# Side-chain swaps in a minibinder against NuoE

The target was NuoE from Bacillota, a subunit of NADH-quinone oxidoreductase, and the sequence used may cover just one domain. The site was a largely hydrophobic patch formed by helices and an adjoining loop, with polar groups around it.

Target sequence: MGAECNCNCQADSSKKIDELLSQYRGNPNGLIVVLAAIQQDNGYLPKDLMIRVAEELNVPLTDVYGVATFYTAFTLRPRGRNSINLCLGTACYVKGAPEVHDAIEKELKIKAGDTTEDRRFTFDVVRCLGACGIAPVMTVNGEVHPRMTAEKVSEVLSKYE

Starting binder, 63 residues: SPDAHARMDRAIMALLRAGRRGEELTEARIRRVARRYANSEELYRRMRRELRAGVRRYRAQHQ

The two are predicted to dock like this:
């Protein structure tokens, strides 16, 4: 199942963002308001739109990036349809979680903290999932996959569209 | 609300500028900034929470 009507929202969000940028042109006090609208419309802050915000509001790009990474409501990468969380706590680490981590990055061609280009997966690492008896533990959309190995990564991820 | 967003922006920028100057982003500083820019106890509490989380993220990026 693909993303329903979401594809059409991108064209509409560009129009709304153009109007908002015009409203706040040259006004640095509109920074969070404009970024919040971009986040709401896109689900994240695209780099090209952050550059436009800096230019239109006459705010240094470093300030835009600073706010975007500081304020918890903002994300710089799109969220994937499926969320992978891999435990890298001490128990999981000693039982092979680093090898699982590397296999995920290789399979998906992303780094931890990123989303795949097709927005299928977002990969995050966490310090503890509280399931040391089944380490290494990975969840996908909250579903627990115990005793993960690098070899299991491809099969487990294949179950998620 | 637009006013709450503008106040949050000013508070975040104050902390970011202090951090770029090499100043320590302490809990005391977070409280001072939140008190300066919040116009209600509700916004003050939310701002403190957000600023503390933001400082945590800032430190993680600079380790």
């Amino acid at each position: 199942m693909g993303a329903e009507c979401n594809c059409n929202c991108q064209a509409d969000s560009s129009k709304k963002i153009d109007e908002l940028l015009s409203q706040y042109r040259g006004n640095p006090n509109g920074l969070i308001v404009v970024l919040a609208a971009i986040q709401q419309d896109n689900g994240y802050l695209p780099k090209d739109l952050m550059i436009r915000v800096a230019e239109e509001l006459n705010v240094p790009l470093t300030d835009v990036y600073g706010v975007a990474t500081f304020y918890t409501a903002f994300t710089l990468r799109p969220r994937g349809r499926n969320s992978i969380n891999l435990c890298l706590g001490t128990a999981c680490y000693v039982k092979g979680a680093p090898e699982v981590h590397d296999a995920i990055e290789k399979e998906l061609k992303i780094k931890a903290g990123d989303t795949t280009e097709d927005r299928r997966f977002t990969f995050d690492v966490v310090r503890c999932l509280g399931a040391c008896g089944i380490a290494p533990v990975m969840t996908v959309n909250g579903e627990v996959h115990p005793r993960m190995t690098a070899e299991k990564v491809s099969e487990v991820l294949s179950k998620y569209e | 609300s637009p006013d709450a967003h503008a106040r949050m922006d000013r508070a975040i920028m104050a902390l970011l500028r202090a951090g770029r100057r090499g100043e320590e982003l302490t809990e005391a500083r977070i409280r001072r900034v939140a008190r300066r820019y919040a116009n209600s106890e509700e916004l003050y509490r939310r701002m403190r929470r957000e600023l503390r989380a933001g400082v945590r993220r800032y430190r993680a990026q600079h380790q």

At the start, binder helix 1 lay across target I32, V67, F70 and Y71 and made a salt bridge to target D63. Binder helix 3 met the target stretch from T69 to T72. All structures here were computed, and every binding outcome is a prediction drawn from them rather than a measurement. Each round applied one or two swaps to the best design so far, called the reference.

## Round 1: E50V and R57V

Swapping in E50V and R57V on helix 3 made the modelled interaction much weaker. Binder E50 had rested against target Y71 and hydrogen-bonded to T72, while binder R57 had bonded to the target backbone at T69 and Y71. Valine side chains cannot make those bonds, which may be why the variant could not be placed reliably on the target.

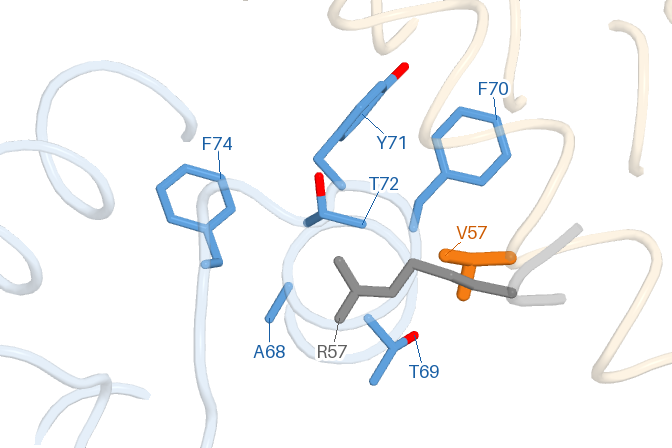
R57V beside target T69, Y71 and T72, with the old side chain gray, the new one orange and target residues blue. In every panel, a dashed line is a polar contact in that particular model; the discussion ignores those that don't recur across predictions.

## Round 2: H5A and G19A

With H5A and G19A in helix 1, the design scored far above the start and became the reference. Binder H5 had touched target I32 and V33, whereas A5 touched only I32. Position 19 had no stable contact before or after. Elsewhere, binder R20 gained a hydrogen bond to the backbone of target T62, and binder L15 eased away from target F70.

Alanine favors a helix more than glycine does, so A19 may have steadied the turn carrying R20, but neither swap was tested alone.

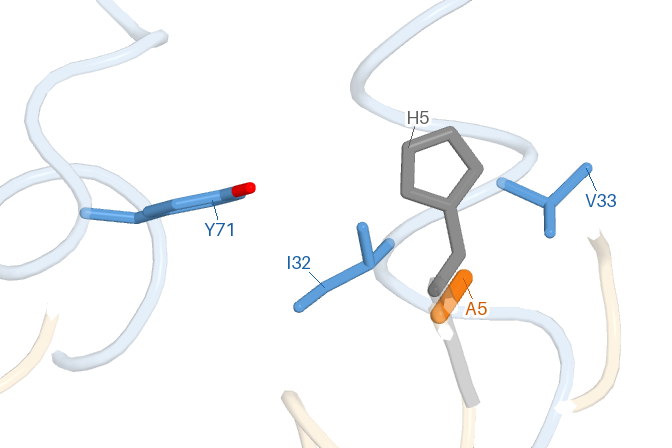
H5A with target I32, V33 and Y71.

## Round 3: A5N and L51F

A5N in helix 1 and L51F in helix 3 were together predicted to weaken binding greatly. Binder A5 had sat against target I32, and binder L51 against target F70, but the variant had no dependable placement. Either a polar amide beside isoleucine or added bulk beside the ring could have been responsible.

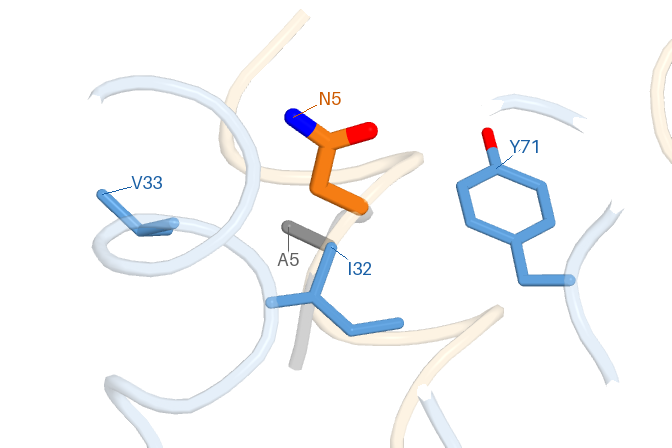
A5N near target I32, V33 and Y71.

## Round 4: R20W

The helix 1 swap R20W scored far below the reference. Arginine had supplied the salt bridge to target D63 and the bond to the target T62 backbone. Tryptophan has neither its charge nor its flexibility, a likely reason that no clear binding arrangement emerged.

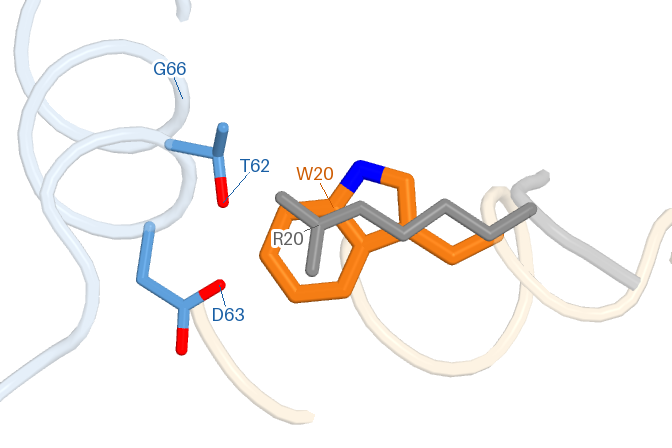
R20W with target T62, D63 and G66.

## Round 5: R31L

After R31L in helix 2, the modelled interaction got much weaker. Binder R31 had made no lasting contact with the target, so contacts do not explain why the complex became uncertain. An effect on the binder's own fold is possible.

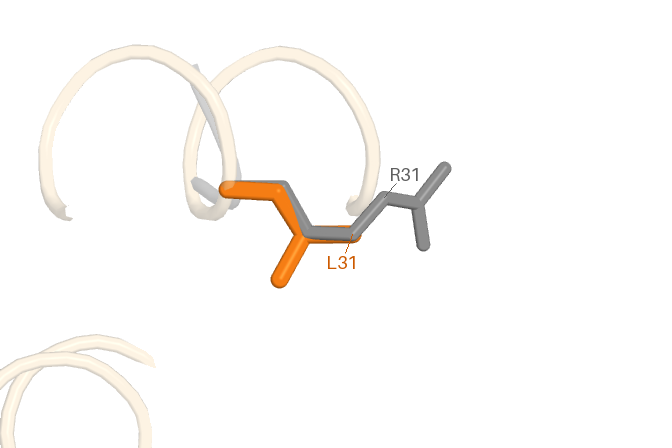
R31L, with no target residue near enough to draw.

## Round 6: L15Y

L15Y in helix 1 was predicted to weaken binding sharply. The leucine had only grazed target F70, and the tyrosine variant found no convincing fit. A larger, more polar side chain may have disturbed packing between the binder's helices.

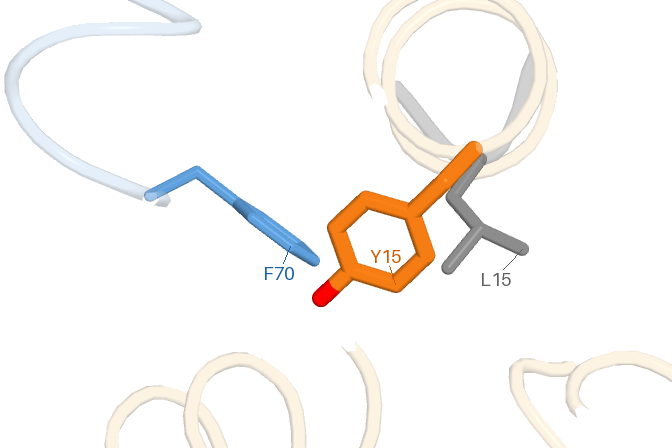
L15Y near target F70, with the variant overlaid on the earlier design's pose.

## Round 7: R10Y

The design carrying R10Y in helix 1 scored far below the reference. Binder R10 had merely brushed target N29, too slight a contact to explain why the variant's position on the target was left unresolved.

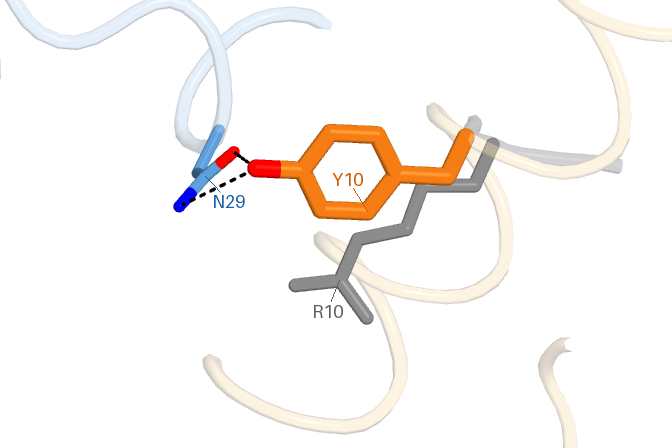
R10Y beside target N29.

## Round 8: M8A and R20A

Two helix 1 swaps, M8A and R20A, left the modelled interaction far weaker. Binder M8 had leaned on target I32, and binder R20 had engaged target T62 and D63. No reliable complex formed, perhaps because hydrophobic surface and a charge pair were removed together.

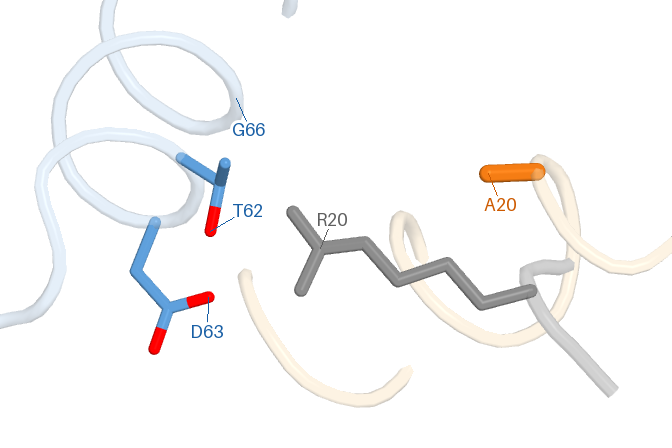
R20A near target T62, D63 and G66, with the variant overlaid on the earlier design's pose.

## Round 9: R57A

On its own, R57A in helix 3 was predicted to weaken binding greatly. In the reference, this arginine hydrogen-bonded to the target backbone at T69, Y71 and F74 and lay against T69 and T72. The alanine variant had no settled placement, suggesting that arginine's ability to reach several backbone carbonyls anchored this helix.

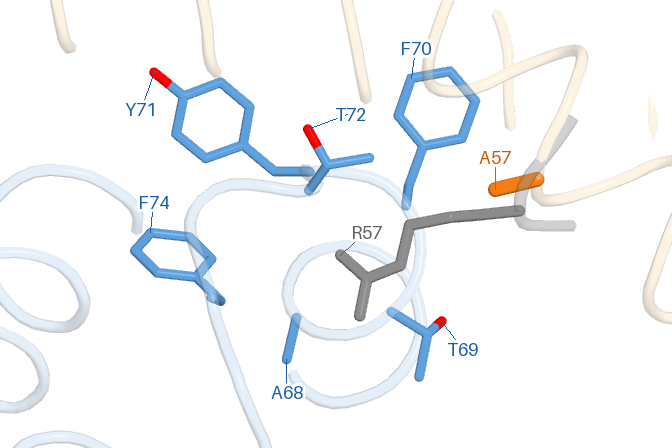
R57A with target T69, Y71, T72 and F74.

## Round 10: I12M

I12M in helix 1 scored far below the reference. Binder I12 had nestled among target V67, F70 and Y71. Methionine is also hydrophobic, yet it gave no trustworthy complex, so isoleucine's compact, branched shape probably mattered.

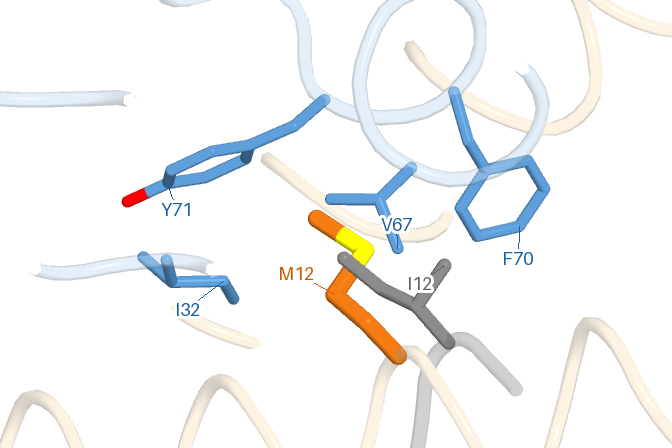
I12M among target I32, V67, F70 and Y71.

## Round 11: A5F and L16M

Combining A5F and L16M in helix 1 made the modelled interaction much weaker. Binder A5 had met target I32, and binder L16 had covered target G66 and F70. The new contacts could not be established, leaving both crowding by phenylalanine and a poorer fit by methionine plausible.

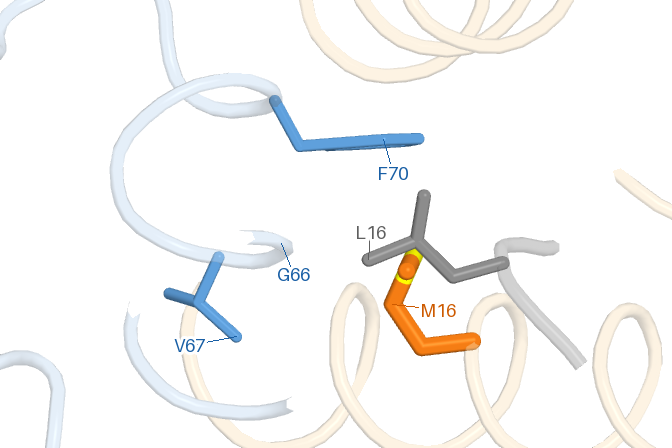
L16M with target G66, V67 and F70.

## Round 12: L51F

Tried alone, L51F in helix 3 scored far below the reference. Like leucine, the phenylalanine contacted target F70. Binder L15 regained contact with that ring, and binder E50 gained a bond to the target T72 backbone. However, binder Y58 lost target F70, while binder R57 and Q61 lost their backbone bonds to target F74 and T69, respectively.

The extra bulk seems to have shifted helix 3, and this swap could have been enough to account for round 3.

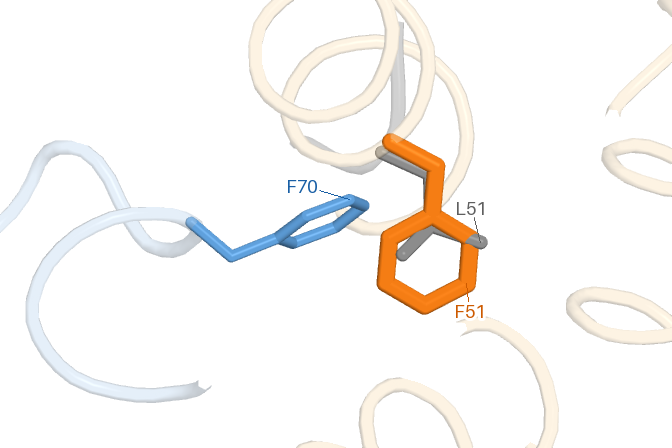
L51F beside target F70.

## Round 13: A6R

A6R in helix 1 was predicted to weaken binding by a wide margin. Arginine made fuller contact with target N29, which alanine had only skimmed. But binder R20 and R57 lost their backbone bonds to target T62 and F74, respectively, so the local gain may have come at the cost of the overall fit.

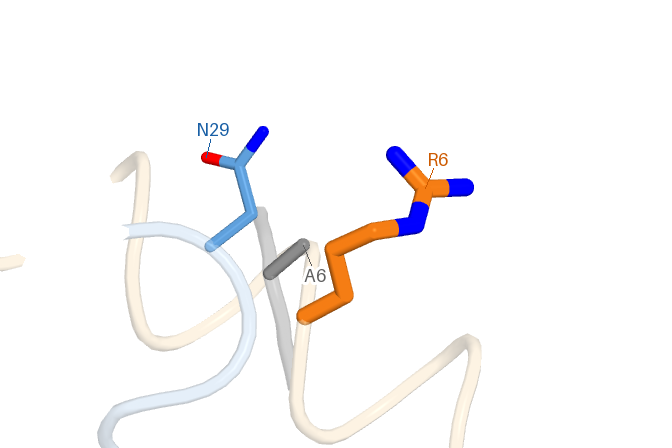
A6R next to target N29.

## Round 14: M8V and R57V

The modelled interaction got far weaker with M8V in helix 1 and R57V in helix 3. Binder M8 had touched target I32, and binder R57 had held the backbone around the target loop. The variant could not be positioned with confidence. Given round 9, losing the arginine may have sufficed.

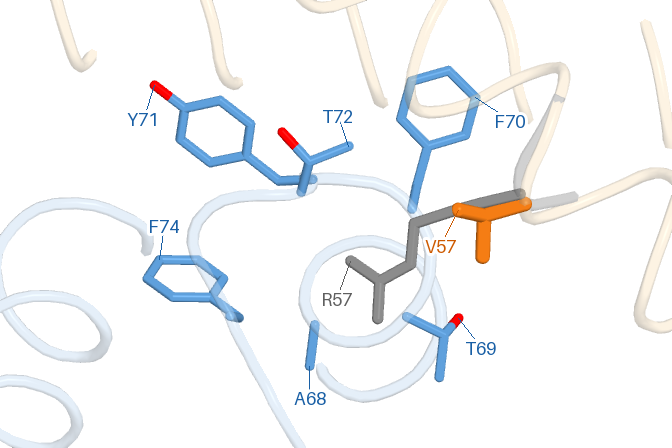
R57V near target T69, Y71, T72 and F74, with the variant overlaid on the earlier design's pose.

## Round 15: G54A and R57K

Together, G54A and R57K in helix 3 scored far below the reference, with no well-defined complex. Lysine kept the charge but lacked arginine's branched set of hydrogen-bond donors for the target backbone. Binder G54 had lain just within reach of target F70 and T72, so an added methyl might also have crowded them.

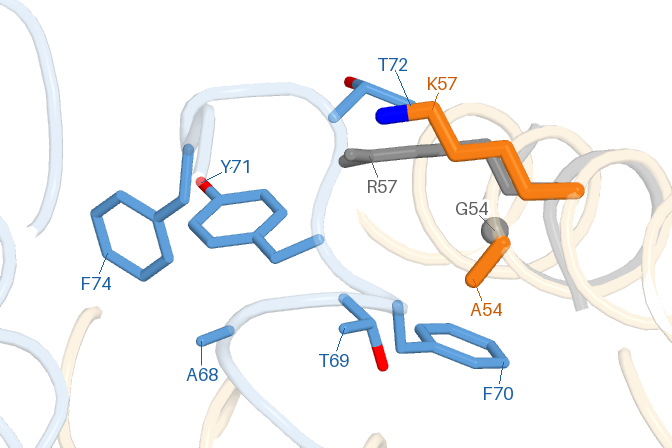
R57K and G54A near target T69 to T72 and F74, with the variant overlaid on the earlier design's pose.

## Round 16: D9Y

D9Y in helix 1 was predicted to strengthen binding greatly, and this design became the reference. Aspartate had touched target L31 and I32. Tyrosine kept both and also reached target P28, N29 and V67. An aromatic ring probably suited this mostly nonpolar patch better than a carboxylate, which is costly to shield from water.

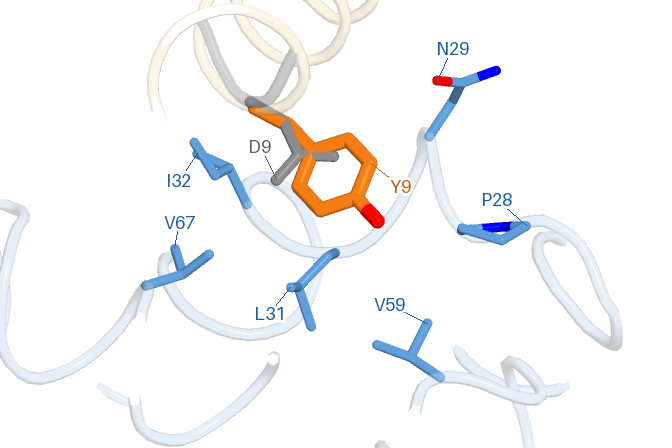
D9Y with target P28, N29, L31, I32, V59 and V67.

## Round 17: I12R

With I12R in helix 1, the modelled interaction was much weaker than in the new reference. Isoleucine had fitted against target V67, F70 and Y71, and the arginine variant had no credible placement. A long, charged side chain was probably ill suited to that hydrophobic cluster.

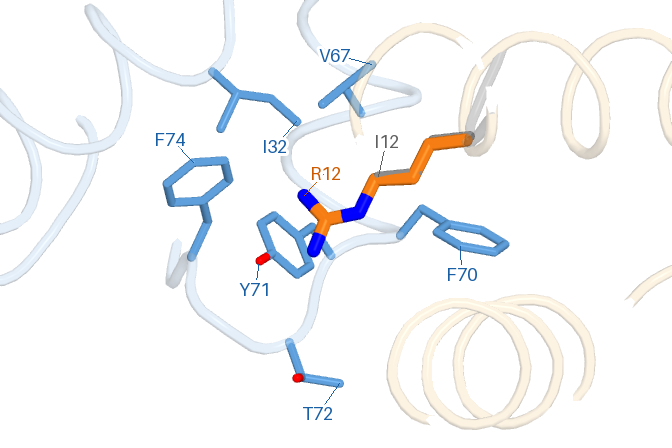
I12R near target I32, V67, F70 and Y71, with the variant overlaid on the earlier design's pose.

## The final design and what the target wants

The best design came from round 16. It carried H5A, D9Y and G19A, scored far above the start and had a confidently predicted interface.

Final sequence: SPDAAARMYRAIMALLRAARRGEELTEARIRRVARRYANSEELYRRMRRELRAGVRRYRAQHQ

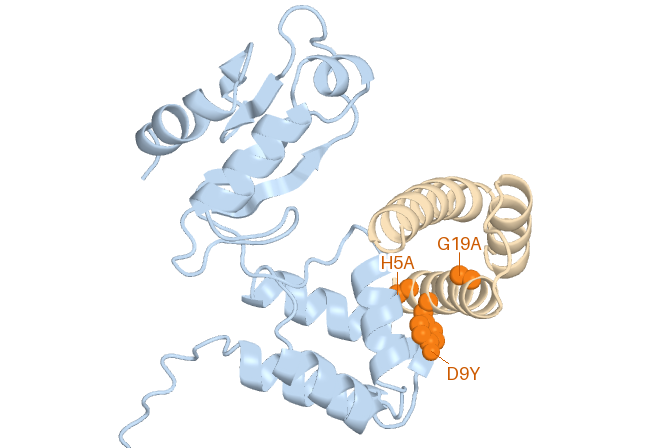
The whole final complex, with the target pale blue, the binder pale orange and side chains that differ from the start as orange spheres.

The predictions favored a closely fitted hydrophobic center: binder I12 against target V67, F70 and Y71, binder L16, L51, V55 and Y58 around target F70, and binder M8 by target I32. Tyrosine at binder position 9 extended that surface toward target P28 and N29. Alanines at binder positions 5 and 19 were favored as a pair.

They also favored two binder arginines, R20 for target D63 and the T62 backbone, and R57 for the target backbone at T69, Y71 and F74. Binder R10, E50 and Q61 added hydrogen bonds to target N29, T72 and T69, respectively.

On these predictions, a binder should avoid replacing either anchoring arginine, putting methionine or arginine at position 12, or enlarging L51 to phenylalanine. Positions with little or no target contact also call for care, since the single swaps tried at binder A6, R10, L15 and R31 all greatly weakened the modelled interaction.